Q: The target is a SHOCT domain-containing protein from Lactobacillales: MDTPTKQKIIDLRNEGVGYKRIATQLDVSINSVKSFCRSKGLTGNRTNWDAKQALEAAEVTQIKKSEMDYQLSKMMVDYLVSSGVISKREHKAAINRLLKVYEPIIGKLEAEHGK

The starting antibody Fv, numbered sequentially along each chain, is: VH: EVQLVQSGAEVKKPGESLKISCKGSGYNFEYYYIGWVRQMPGKGLEWMGYISPYKSEARYSEKFKVQVTISADKSISTAYLQWSSLKASDTAMYYCARIVRFPGLVWGFSVWGQGTLVTVSS VL: DIVMTQTPLSLSVTPGQPASISCRSSQSLVNSFGNNLLHWYLQKPGQSPQLLIYEASIEESGVPDRFSGSGSGTDFTLKISRVEAEDVGVYYCMQNLEAPFTFGQGTKVEIK

A: Every structure and binding outcome here is computed rather than measured.

Q: Where does heavy p.Trp107Asn, in CDR-H3, land relative to the start?

A: Above it in the predictions, so it becomes the current lead. The start has no reliably placed complex, whereas heavy Asn107 hydrogen-bonds to target Glu103. A compact amide may fit beside that carboxylate more easily than a bulky indole.

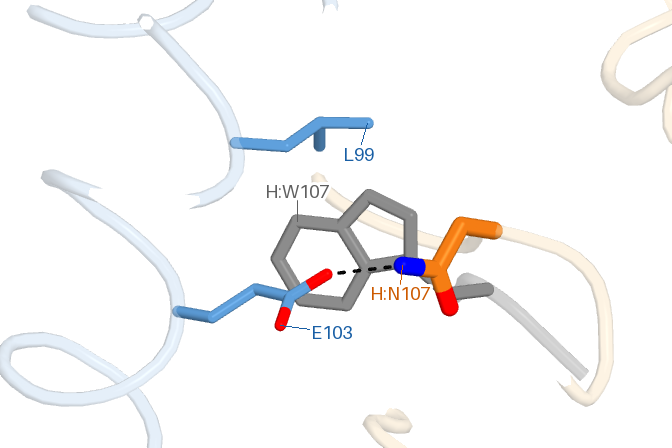
Heavy p.Trp107Asn, with the old side chain gray, the new one orange, and target Leu99 and Glu103 blue. Here and below, any dashes link polar atoms that lie close in one sampled model; the description keeps to bonds found in a majority of the models.

Q: Does heavy p.Asn107Met/light p.Tyr54Trp make a stronger binder?

A: No, it is predicted to bind about as well, and the lead stays. Heavy Met107 trades the Glu103 hydrogen bond for packing against target Leu99. In the framework, light Trp54 still meets target Ile95 and Leu99 but loses Asn96. New links, including a hydrogen bond from heavy Tyr32 to Glu103, may compensate.

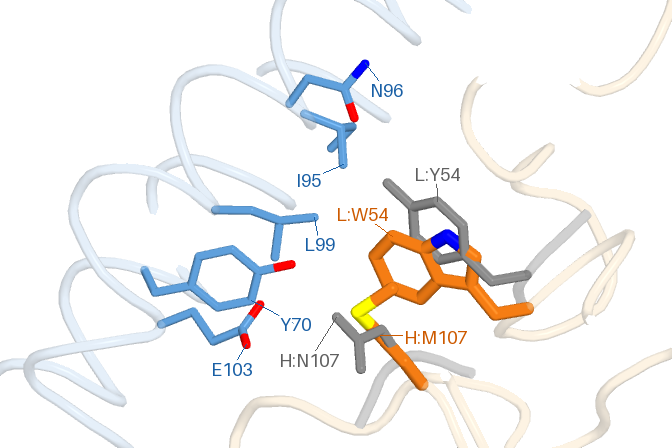
Heavy p.Asn107Met/light p.Tyr54Trp with target Ile95, Asn96, Leu99 and Glu103.

Q: Is heavy p.Gly104Asn/light p.Glu59Asp a weaker or stronger partner for the target?

A: Neither, by prediction, so it is set aside. In CDR-H3, heavy Asn104 loses glycine's backbone hydrogen bond to target Gln71. In CDR-L2, light Asp59 preserves the salt bridge to target Lys92 and the backbone bond to Asn96, suggesting that either acid serves.

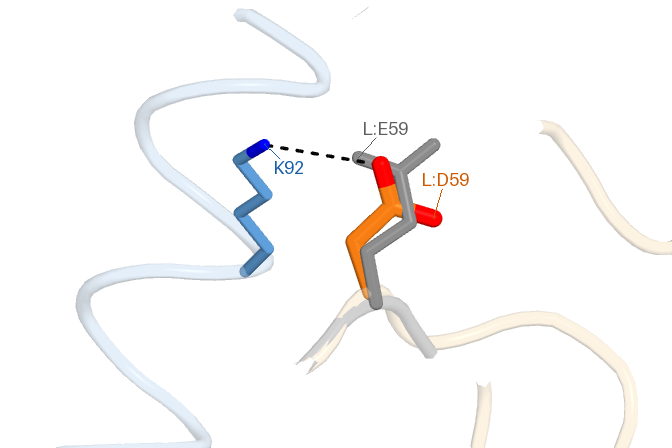
Light p.Glu59Asp with target Lys92.

Q: Where does heavy p.Phe102Ile/p.Leu105Pro land against the current lead?

A: On par, as modelled, and neither CDR-H3 mutation is kept. Heavy Phe102 rests against target Glu67 and Ile106, while isoleucine finds no lasting contact. Heavy Leu105 touches target Tyr70, Leu99 and Glu103, while proline retains only Tyr70. Heavy Arg101 gains target Glu110, but the contacts don't really explain why the losses cost so little.

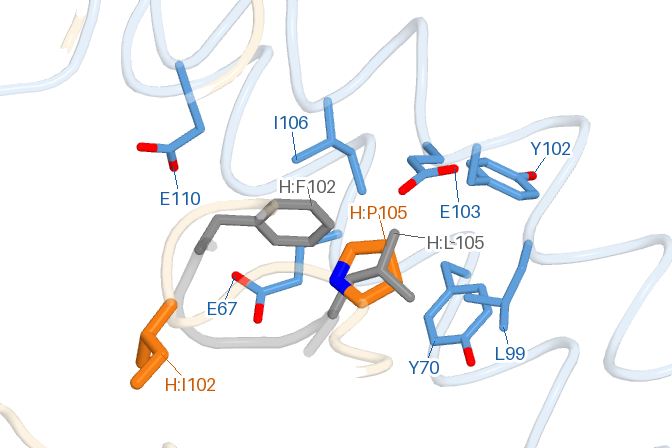
Heavy p.Phe102Ile/p.Leu105Pro with target Glu67, Tyr70, Leu99, Glu103 and Ile106.

Q: Is light p.Phe33Arg, in CDR-L1, a stronger binder?

A: No, it is predicted to be weaker and is dropped. Light Phe33 lies against target Gln71; with arginine, the antibody has no dependable placement. A positive charge near target Lys64 may be unwelcome, though there are no contacts to confirm that.

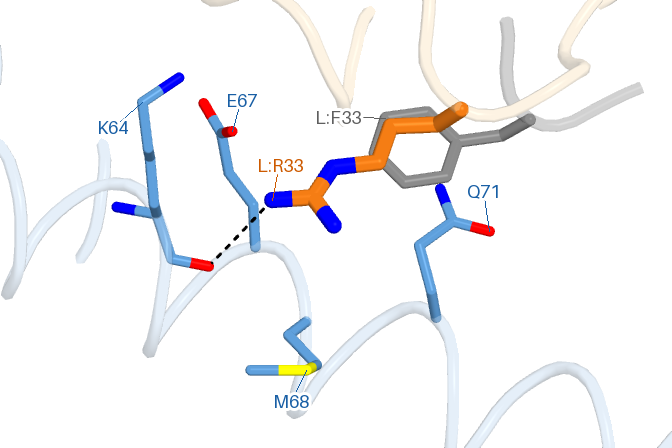
Light p.Phe33Arg with target Lys64, Glu67, Met68 and Gln71.

Q: Is light p.Ile58Tyr/p.Glu60Ala, in CDR-L2, a weaker or stronger partner?

A: Much stronger, the predictions suggest, and it becomes the current lead. Light Ile58 touches only target Ile95. Tyrosine keeps that contact, reaches Lys74, Asp78 and His91, and hydrogen-bonds to Asp78. Light residue 60 only grazes the target before and after. The hydroxyl-tipped ring plausibly suits this partly polar patch, although this step doesn't separate the two mutations.

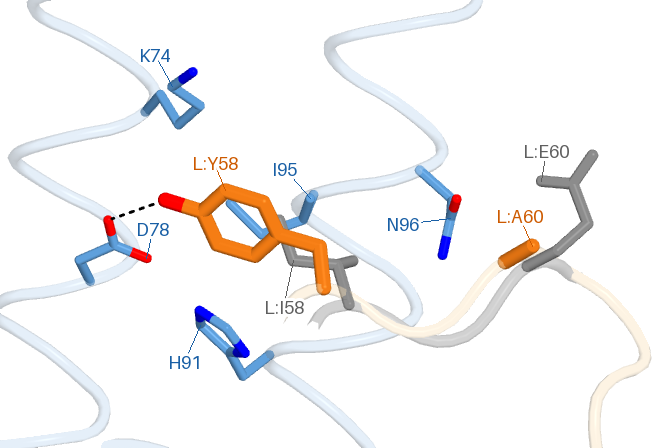
Light p.Ile58Tyr/p.Glu60Ala with target Lys74, Asp78, His91, Ile95 and Asn96.

Q: Where does heavy p.Tyr32Arg/light p.Phe33Met land?

A: Far below the current lead in the predictions, so it is discarded. In CDR-H1, heavy Tyr32 leans on target Glu103; arginine adds a salt bridge there and touches Pro104. Light Met33 keeps target Gln71 and adds Met68. Elsewhere, light Tyr54 loses target Ile95, and heavy Arg59 approaches the like-charged target Lys115. Those shifts may outweigh the new salt bridge.

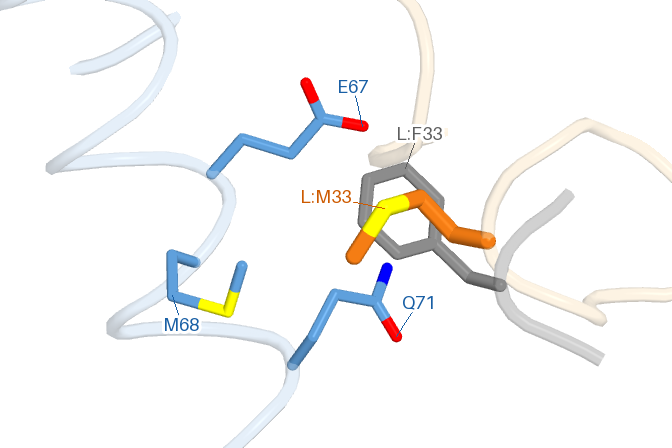
Light p.Phe33Met with target Glu67, Met68 and Gln71.

Q: Does light p.Tyr58Ser/p.Ser61Asp bind more strongly?

A: No, its predicted binding is far weaker, and the lead stands. Light Tyr58 spans the target patch around Asp78, while light Ser61 merely brushes target Asn96. The variant has no trustworthy binding arrangement. Serine is probably too short to replace the ring, but the added acid could also contribute.

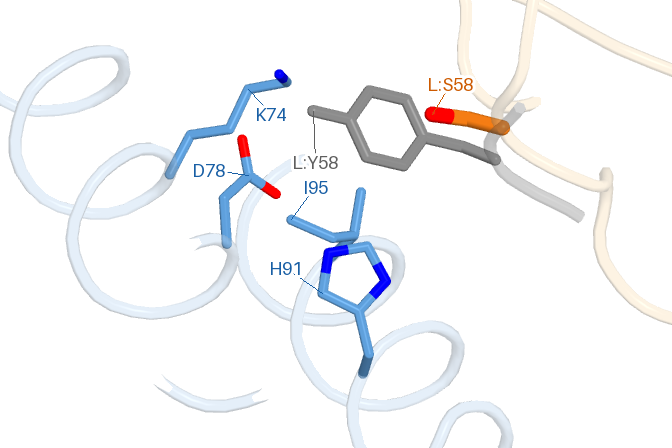
Light p.Tyr58Ser with target Lys74, Asp78, His91 and Ile95.

Q: Is heavy p.Phe102Ala/light p.Phe33Tyr a weaker or stronger partner?

A: Stronger, as computed, and both mutations join the current lead. Heavy Ala102 touches target Glu110, whereas phenylalanine meets Glu103 and Ile106. Light Tyr33 keeps target Gln71 and hydrogen-bonds to Glu67, which also gains a bond from the heavy Gly104 backbone. The hydroxyl supplies a donor, and alanine may let the loop settle, but their shares are unresolved.

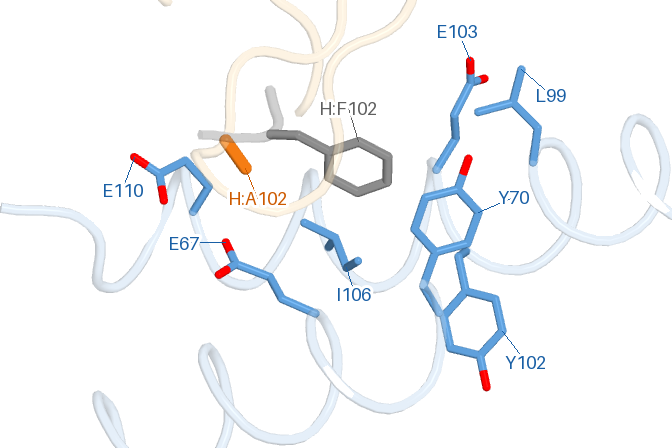
Heavy p.Phe102Ala with target Glu67, Glu103, Ile106 and Glu110.

Q: Where does heavy p.Asn107Ser/p.Gly108Asp land relative to that lead?

A: Below it, by prediction, so neither is retained. Heavy Ser107 still hydrogen-bonds to target Glu103 but lacks asparagine's contact with Leu99. Heavy residue 108 has no persistent contact either way. The heavy Gly104 bond to target Glu67 and the heavy Ala102 contact with target Glu110 disappear, so replacing a flexible glycine may reshape CDR-H3.

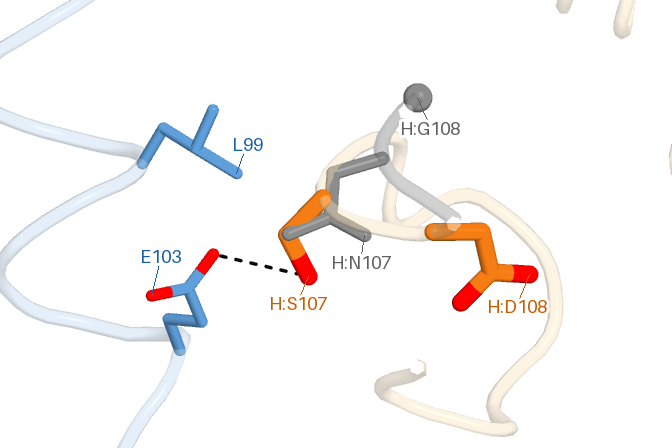
Heavy p.Asn107Ser/p.Gly108Asp with target Leu99 and Glu103.

Q: Is heavy p.Ala102Val/light p.Asn35His a stronger binder?

A: No, it is modelled as much weaker, and the lead is unchanged. Heavy Val102 adds target Glu67 and Ile106 to its Glu110 contact, and light His35, in CDR-L1, preserves asparagine's hydrogen bond to target Gln71. However, heavy Gly104 loses its Glu67 bond, and heavy Leu105 loses target Tyr102. The larger side chains may together displace their neighbors.

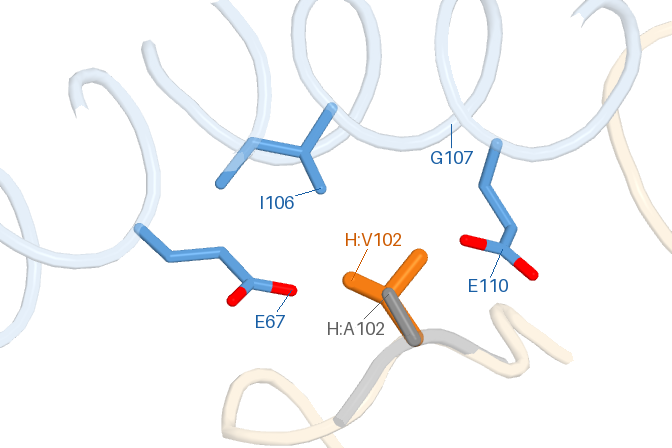
Heavy p.Ala102Val with target Glu67, Ile106, Gly107 and Glu110.

Q: Is heavy p.Tyr54Lys/light p.Tyr33Pro a weaker or stronger partner?

A: Apparently neither, in the predictions, so the lead keeps both tyrosines. Heavy Lys54, in CDR-H2, sits against target Ala111 and Glu112 as tyrosine does. Light Pro33 retains target Gln71 but loses the Glu67 hydrogen bond, and heavy Tyr31 loses target Glu112. A new bond from light Asn35 to target Lys74 may help offset this.

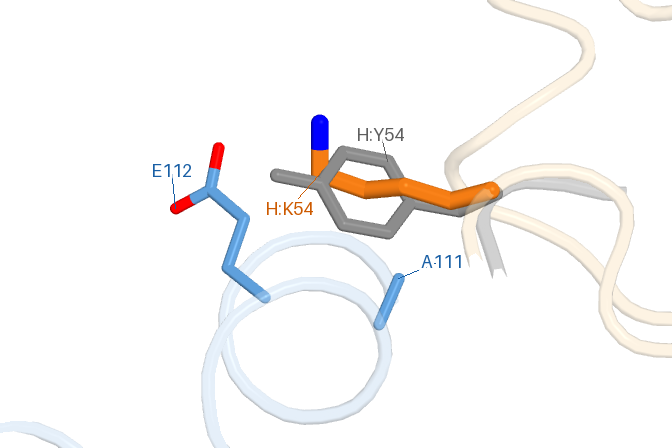
Heavy p.Tyr54Lys with target Ala111 and Glu112.

Q: Where does heavy p.Lys55Leu/p.Val100Arg land?

A: Far below the current lead, as computed, and it is dropped. In CDR-H2, heavy Lys55 contacts target Ala111 and hydrogen-bonds to the Gly114 backbone; leucine has no side-chain donor and only skims Gly114. In CDR-H3, heavy Arg100 keeps valine's contact with target Glu103 and adds a salt bridge. Losing the lysine's hold or accommodating arginine's bulk could be responsible.

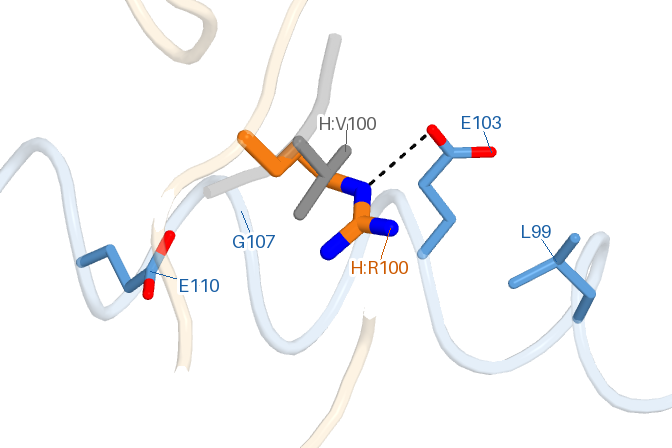
Heavy p.Val100Arg with target Leu99, Glu103, Gly107 and Glu110.

Q: Does heavy p.Tyr54Asp/light p.Tyr33Phe make a stronger binder?

A: No, it is expected to be weaker, so the lead stays. Heavy Asp54 keeps target Ala111 but loses Glu112, which also parts from heavy Tyr31. Light Phe33 keeps target Gln71 without bonding to Glu67. The earlier lysine and proline pairing loses those hydrogen bonds too without a clear penalty, so repulsion between heavy Asp54 and target Glu112 is a plausible cause.

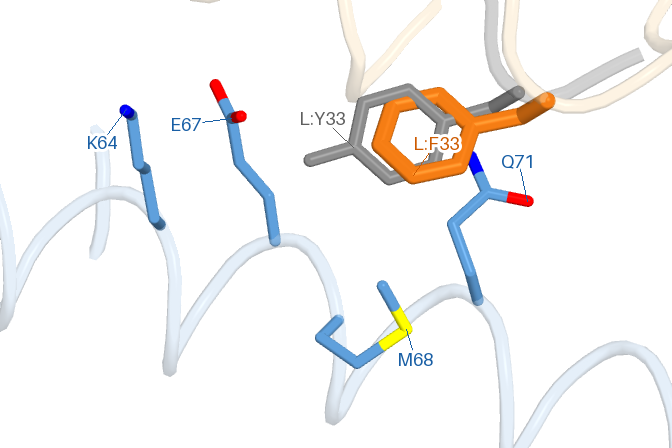
Light p.Tyr33Phe with target Lys64, Glu67, Met68 and Gln71.

Q: Which design ranks highest overall?

A: The one carrying heavy p.Phe102Ala/p.Trp107Asn and light p.Phe33Tyr/p.Ile58Tyr/p.Glu60Ala. It ranks far above the start, with a confidently predicted interface. Its sequence is: VH: EVQLVQSGAEVKKPGESLKISCKGSGYNFEYYYIGWVRQMPGKGLEWMGYISPYKSEARYSEKFKVQVTISADKSISTAYLQWSSLKASDTAMYYCARIVRAPGLVNGFSVWGQGTLVTVSS VL: DIVMTQTPLSLSVTPGQPASISCRSSQSLVNSYGNNLLHWYLQKPGQSPQLLIYEASYEASGVPDRFSGSGSGTDFTLKISRVEAEDVGVYYCMQNLEAPFTFGQGTKVEIK

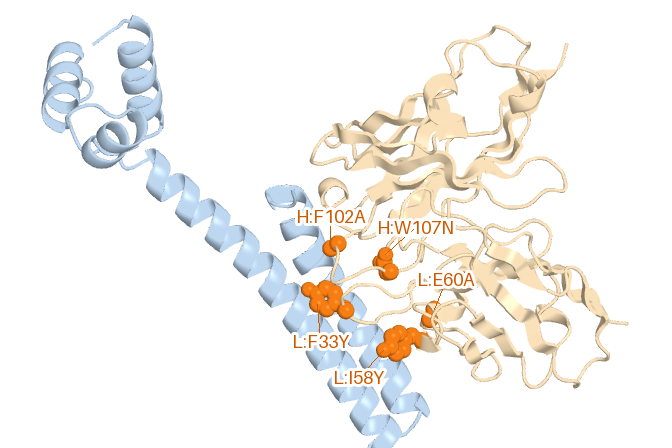
The whole final complex, with the target pale blue, the binder pale orange, and side chains that differ from the start as orange spheres.

Q: What does this target want from a binder?

A: On the light chain, the predictions favor tyrosines that both pack and hydrogen-bond: Tyr58 at target Asp78 and Ile95, Tyr54 at target Asn96 and Leu99, and the more replaceable Tyr33 at target Glu67 and Gln71. The acidic light Glu55, Glu59 and Asp65 meet the target's basic Lys74, Lys92 and Arg89.

On the heavy chain, they favor a compact donor like Asn107 beside target Glu103, which also pairs with heavy Arg98. Small heavy Ala102 and Gly104 accompany the hydrophobic heavy Leu105, which lies among target Tyr70, Leu99 and Tyr102, although this stretch tolerates some substitutions. Heavy Tyr31 and Lys55 supply donors to target Glu112 and Gly114.

The predictions disfavor arginine at light 33 and tryptophan at heavy 107. With less certainty, because the mutations come in pairs, they also argue against shrinking light 58, enlarging heavy 102 and light 35 together, placing acids at heavy 54 or 108, and putting leucine at heavy 55. Extra salt bridges are no guarantee: both variants that add an arginine against target Glu103 are predicted to bind far more weakly.